# Fitting a minibinder to a glutaredoxin domain

The surface this binder covers is made mostly of loops, bordered by parts of helices and strands, and it mixes tyrosines and small hydrophobic patches with charged side chains. It belongs to a glutaredoxin domain-containing protein from Stomatobaculum.

Target sequence: MAKEILLFTRDDCGYCAKAHKGIRELMEENPVYKTLHIREVEETREPEFIEKFDYYAVPTLYLGGVKKFEAHIGMGYDEIKTAVKRVFDEALD

Starting minibinder, 66 residues: QQQQDDEAFVEAIAKRIVAKQKKKIKEQGAAGIAALYRFLRERFGEKMSAEIFARLKEIIERLLQD

This is the structural model for those sequences.
Amino acid sequence: MAKEILLFTRDDCGYCAKAHKGIRELMEENPVYKTLHIREVEETREPEFIEKFDYYAVPTLYLGGVKKFEAHIGMGYDEIKTAVKRVFDEALD
Amino acid sequence: QQQQDDEAFVEAIAKRIVAKQKKKIKEQGAAGIAALYRFLRERFGEKMSAEIFARLKEIIERLLQD
């Protein structure tokens, strides 16, 4: 089965807004990223995921059930977009 | 805007920690608090300034009272 990217977010999260913008730009810059299977989990609407996964910060990215990125304090847009791109590139290979 | 995002980020982390660990921490008393702070330093210590880390602990302590 193709590996799935899980993206954990929260609607009121400024870091998550940076991730959403970064994803949009990445897909515009390189259309191959549009082939990725990305499931976004907004934790206030799907709170059962908070207990099931080992994350404390959002945005957080899992690839194939393995956590690949979890945001840390102080990350700006460029850092978040770069981290997302790294996960996207791994998912393609 | 970055400062506002950072403040909300820390508060949300504190809430998730309490949601996941409150029962365990309360059952273990002072030892539970000590273990929590070791976890926080291990998980977040290199990514937070001392001031922000102290803020995280303050929020967690407040949430644990209730």
């Amino acid at each position: 089965m193709a590996k799935e990217i899980l993206l954990f977010t929260r609607d009121d999260c400024g870091y998550c807004a940076k991730a959403h913008k970064g994803i949009r730009e990445l897909m515009e810059e390189n259309p191959v990223y549009k082939t990725l299977h990305i499931r976004e989990v907004e934790e206030t609407r799907e709170p059962e995921f908070i207990e099931k996964f080992d994350y404390y910060a959002v945005p957080t990215l899992y690839l194939g059930g393995v956590k690949k990125f979890e945001a840390h304090i102080g990350m700006g847009y460029d850092e978040i977009k770069t981290a997302v791109k790294r996960v996207f590139d791994e998912a393609l290979d | 805007q970055q400062q506002q995002d950072d403040e909300a980020f820390v508060e949300a982390i504190a809430k998730r920690i309490v949601a996941k660990q409150k029962k365990k921490i309360k059952e273990q008393g002072a030892a539970g608090i000590a273990a929590l702070y070791r976890f926080l330093r291990e998980r977040f210590g290199e990514k937070m300034s001392a001031e922000i880390f102290a803020r995280l602990k303050e929020i967690i302590e407040r949430l644990l009272q209730d």

The binder's first helix makes most of the contacts, with help from the second. Each candidate is compared with the parent, the best design up to that point. All structures and outcomes are computed predictions, and none has been confirmed by experiment.

## 1. F9L + R43I + K47Y

F9L + R43I + K47Y ranks far worse. In the parent, F9 nestles among target Y15, A57, A71, H72 and I73, while R43 forms salt bridges with target D54 and E70. The candidate cannot be placed reliably on the target, so no contacts reveal which substitution is responsible.

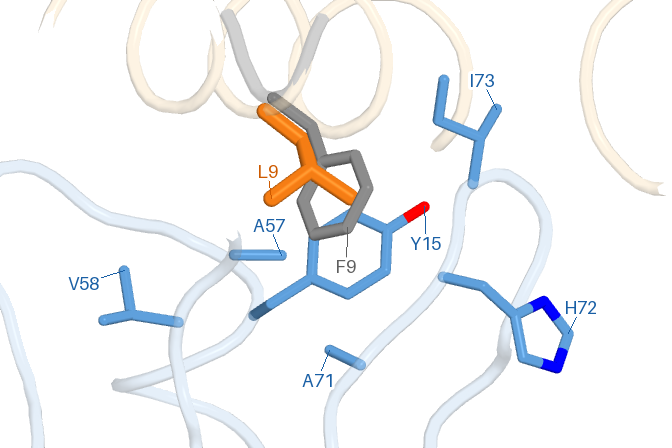
F9L, with the old side chain in gray, the new one in orange, and target residues including Y15, A57 and I73 in blue. Only one of the repeated predictions is pictured each time, with dashes for its possible hydrogen bonds; a bond that most other predictions lack is treated as absent in the text.

## 2. K15E

K15E is predicted to be beneficial and is carried forward. The lysine has no stable partner, whereas the glutamate forms a salt bridge with target R10. Putting a negative charge beside that arginine is the likely source of the gain.

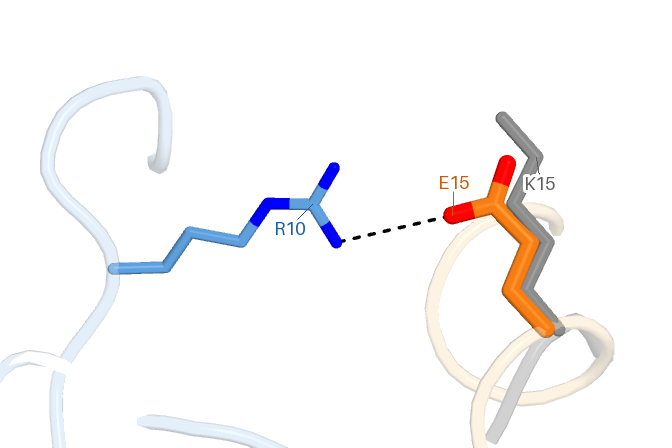
K15E beside target R10.

## 3. F9D

F9D brings a large predicted loss. Aspartate still touches target Y15 but gives up A57, A71, H72 and I73. A short, charged side chain is costly to shield from water and probably cannot fill this largely nonpolar patch.

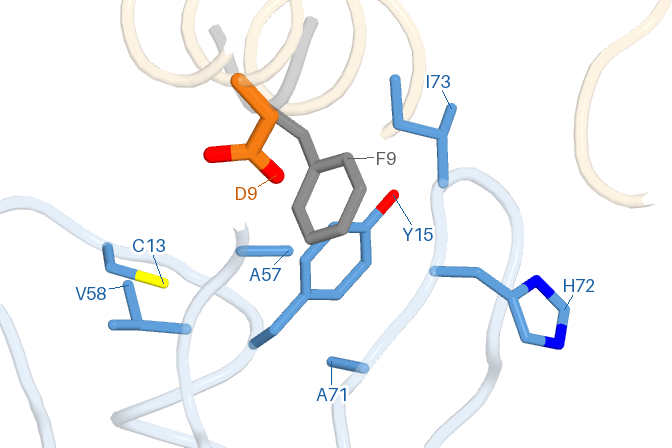
F9D among target Y15, A57, A71, H72 and I73.

## 4. V10A + K47Y + I60V

With V10A + K47Y + I60V, the modelled interface deteriorates. The new tyrosine rests against target H72, but shortening binder V10 removes its contact with target I73. Binder position 60 stays out of the interface. Lost packing may outweigh the added contact, though this candidate cannot separate the effects.

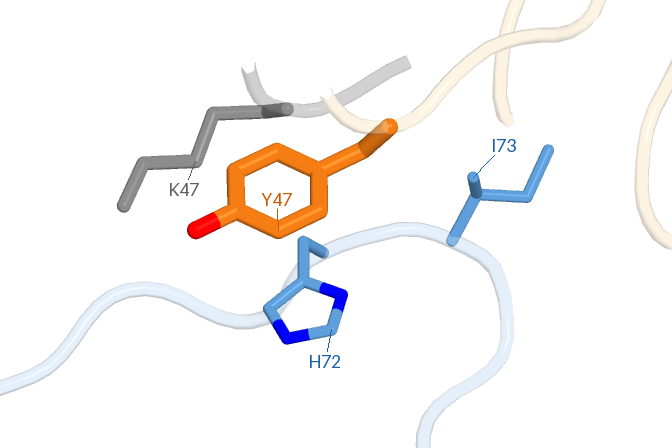
K47Y next to target H72 and I73.

## 5. F9G + K20G + R43H

F9G + K20G + R43H is a far poorer predicted binder, and its placement is uncertain. The glycines remove both the ring that fills the nonpolar patch and the lysine that hydrogen-bonds to the backbone of target I50, F53 and Y55. They may also loosen the helix, and histidine lacks arginine's reach and dependable charge.

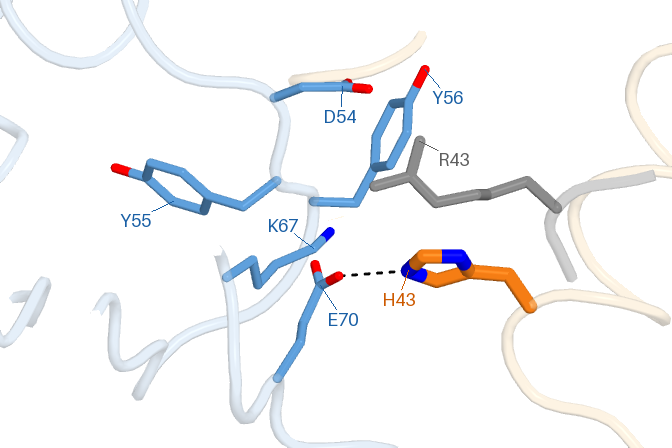
R43H near target D54, Y56, K67 and E70.

## 6. F9M + A19I + K47Y

F9M + A19I + K47Y ranks better and becomes the parent. Flexible, nonpolar methionine keeps all of phenylalanine's partners. Isoleucine lies against target I50 and E51, where alanine only grazes E51, and tyrosine again meets target H72. The added packing plausibly helps, but no single substitution can take the credit.

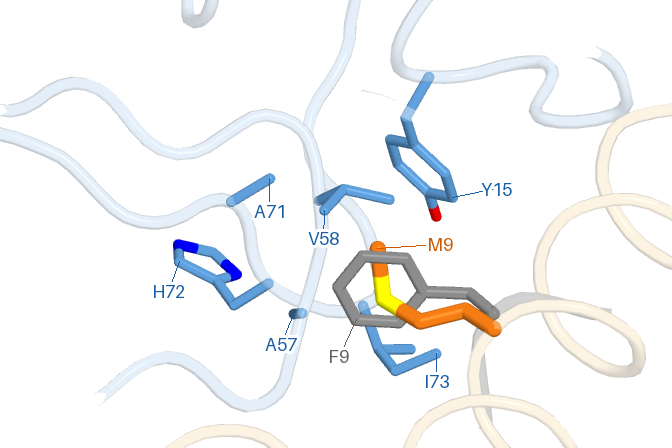
F9M surrounded by target Y15, A57, A71, H72 and I73.

## 7. M9V + E15Y + R16W + R43V

M9V + E15Y + R16W + R43V is predicted to be strongly deleterious. No trustworthy complex emerges, so any explanation rests on the parent. There, binder E15, R16 and R43 all form salt bridges that their uncharged replacements cannot make, and M9 reaches farther than a valine could.

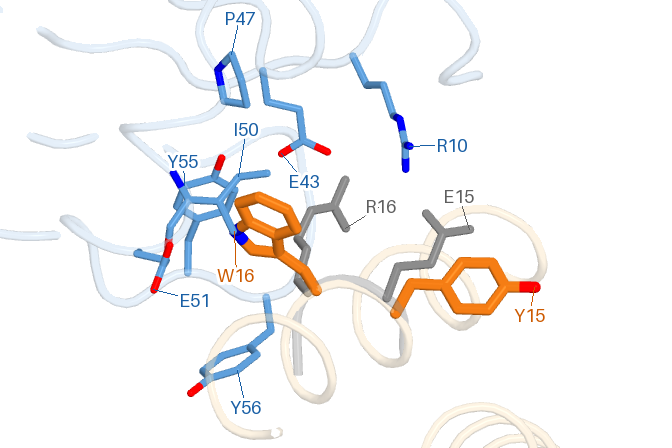
R16W and E15Y laid onto the parent's pose, near target R10, E43, I50 and Y56.

## 8. R16W

R16W alone ranks worse. Tryptophan hydrogen-bonds to target E43 but loses arginine's salt bridge to it, along with the hydrogen bond to the backbone of target Y56. Binder I19 also comes away from target I50 and E51. Despite new packing elsewhere, the bulky ring seems less suited here than a slender, positive side chain.

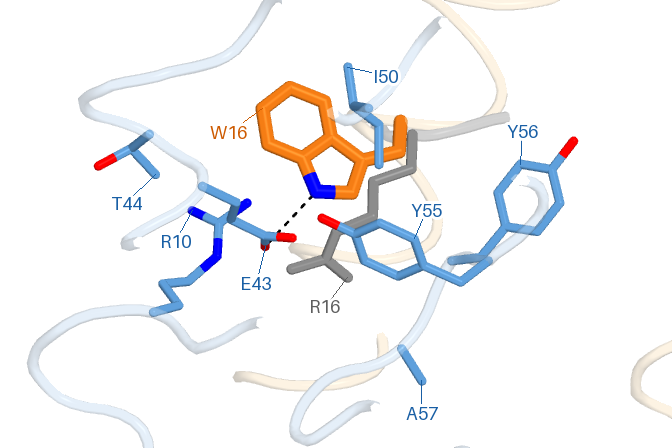
R16W with target R10, E43, I50 and Y56.

## 9. Q21H

Q21H is predicted to be neutral, so the parent stays. Histidine hydrogen-bonds to target Y56 just as glutamine does, which suggests that either polar group can do the job.

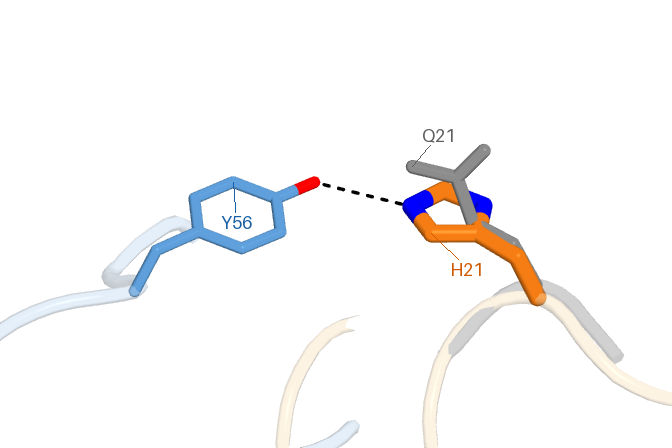
Q21H beside target Y56.

## 10. I17V + Q21N + I25V + I52L

I17V + Q21N + I25V + I52L ranks about the same and is not kept. Binder V17 still sits against target Y56, while the shorter N21 loses its hydrogen bond to that residue. Binder positions 25 and 52 have little or no target contact either way. The hydrogen bond appears dispensable, at least in this combination.

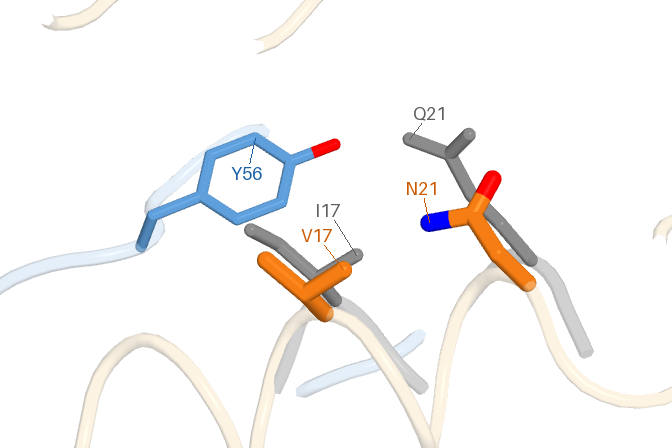
I17V and Q21N around target Y56.

## 11. A12Q + I17Y + I19N + R43T

The modelled interface deteriorates sharply with A12Q + I17Y + I19N + R43T. Threonine loses all of arginine's contacts, asparagine leaves target I50 and E51, and the salt bridge from binder E15 to target R10 disappears. The tyrosine still meets target Y56 and the glutamine adds a hydrogen bond to target E43, apparently too little to compensate.

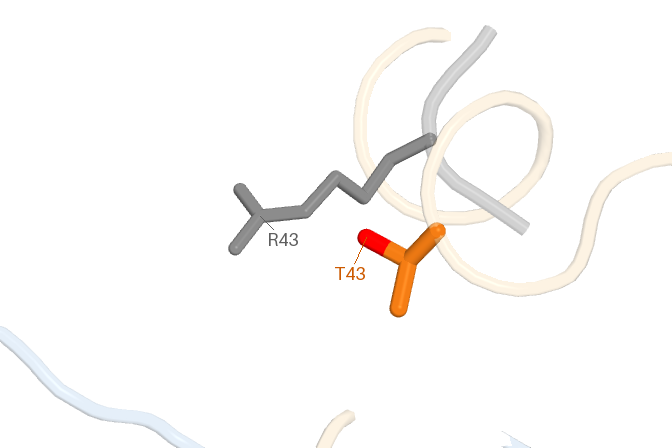
R43T, with the old binder laid onto the new pose and no target residue close enough to draw.

## 12. A8N + A12G + R16K + I17V

A8N + A12G + R16K + I17V gives a predicted gain, and all four pass into the parent. Asparagine adds a hydrogen bond to the backbone of target D12. Lysine preserves the salt bridge to target E43 and the bond to the Y56 backbone, valine keeps its packing, and glycine only brushes the surface. The new hydrogen bond is a plausible contributor, but A8N is not tested alone.

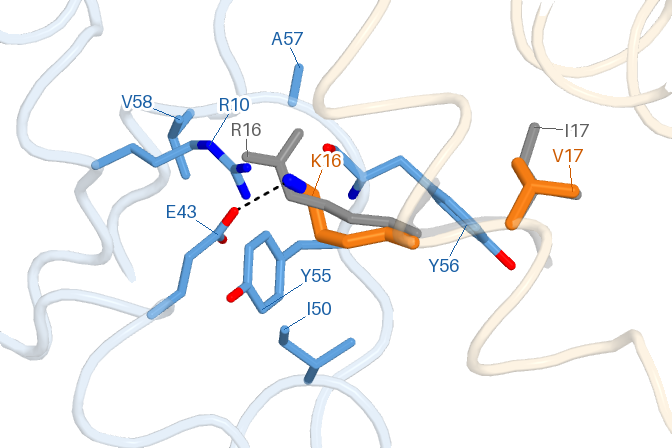
R16K and I17V near target E43, I50, Y55 and Y56.

## 13. E15Q + K16R + V18A + R43K

E15Q + K16R + V18A + R43K is a poorer predicted binder. Glutamine reduces the salt bridge with target R10 to a hydrogen bond, and binder K43 still pairs with target E70 but no longer holds D54. The restored arginine keeps its position's contacts, and binder residue 18 makes none. Even conservative swaps can remove charge pairs, which probably matters here.

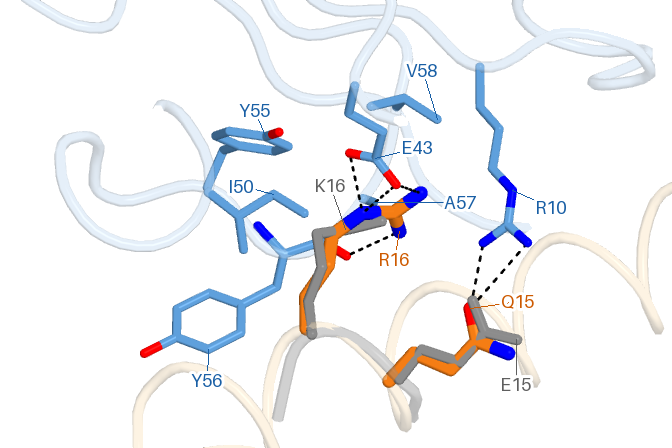
K16R and E15Q with target R10, E43 and Y56.

## 14. V10A

On its own, V10A is predicted to be deleterious. Valine only grazes target I73 in this parent, and alanine loses even that. So light a contact hardly explains the result, but the outcome suggests that V10A contributes to the loss in candidate 4.

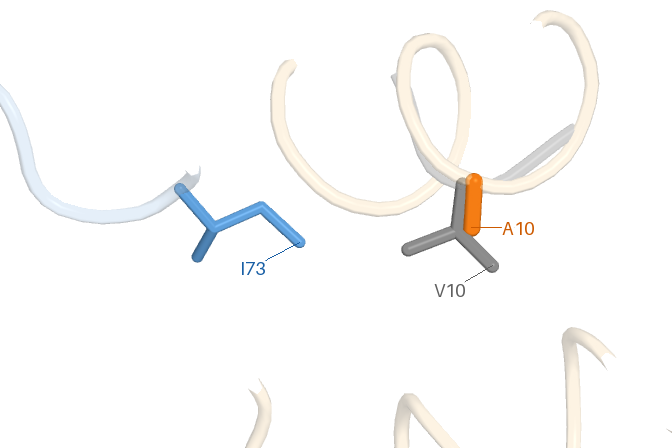
V10A next to target I73.

## 15. D5S + E15Q + K20Y + R43K

D5S + E15Q + K20Y + R43K ranks far worse. The salt bridges to target R10 and D54 vanish as in candidate 13, and binder I19 slips off target E51. Yet the tyrosine retains lysine's hydrogen bonds to the target backbone, and the serine bonds to the backbone of target G14. The contacts do not fully explain the size of the drop.

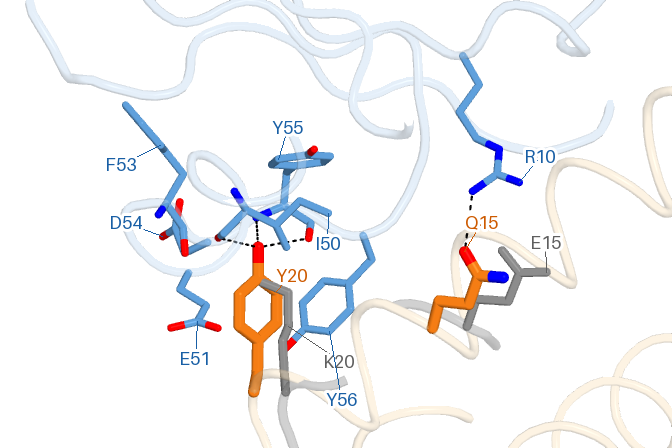
K20Y and E15Q near target R10, I50, F53, D54 and Y56.

## 16. Q21H

Tried on the current parent, Q21H again leaves the ranking essentially unchanged and is not kept. The hydrogen bond to target Y56 survives, as it does in candidate 9.

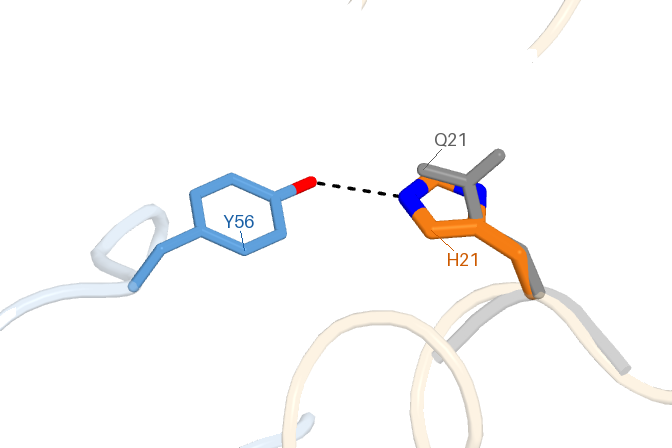
Q21H with target Y56.

## What this target wants from a binder

The best design is candidate 12, which carries A8N + F9M + A12G + K15E + R16K + I17V + A19I + K47Y. It ranks far better than the start, and its interface is predicted with confidence.

Final sequence: QQQQDDENMVEGIAEKVVIKQKKKIKEQGAAGIAALYRFLRERFGEYMSAEIFARLKEIIERLLQD

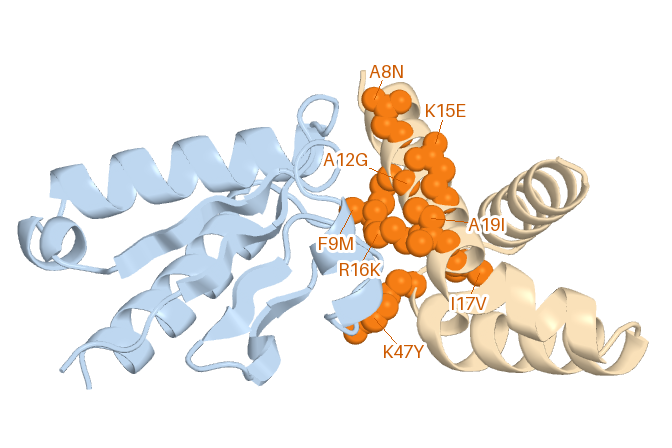
The final complex, with the target in pale blue, the binder in pale orange and side chains that differ from the start as orange spheres.

The predictions favor covering two patches. The one around target Y15, A57 and I73 suits a sizeable nonpolar side chain at binder position 9, methionine or phenylalanine, with valine preferred over alanine at 10. The other is target Y56, surrounded by binder I13, V17, F39 and F44, while binder K20 hydrogen-bonds to the nearby target backbone.

Around these patches, the predictions favor complementary charges: glutamate at binder position 15 for target R10, lysine or arginine at 16 for target E43, and arginine at 43 for target D54 and E70. Every candidate that replaces R43 ranks lower, although each also changes other residues. Binder N8, I19 and Y47 widen the contact area, with their individual worth unresolved, and position 21 accepts glutamine or histidine.

The changes to avoid, going by the modelled outcomes, are aspartate at binder position 9, alanine at 10, tryptophan at 16, and combinations that strip away the salt bridges.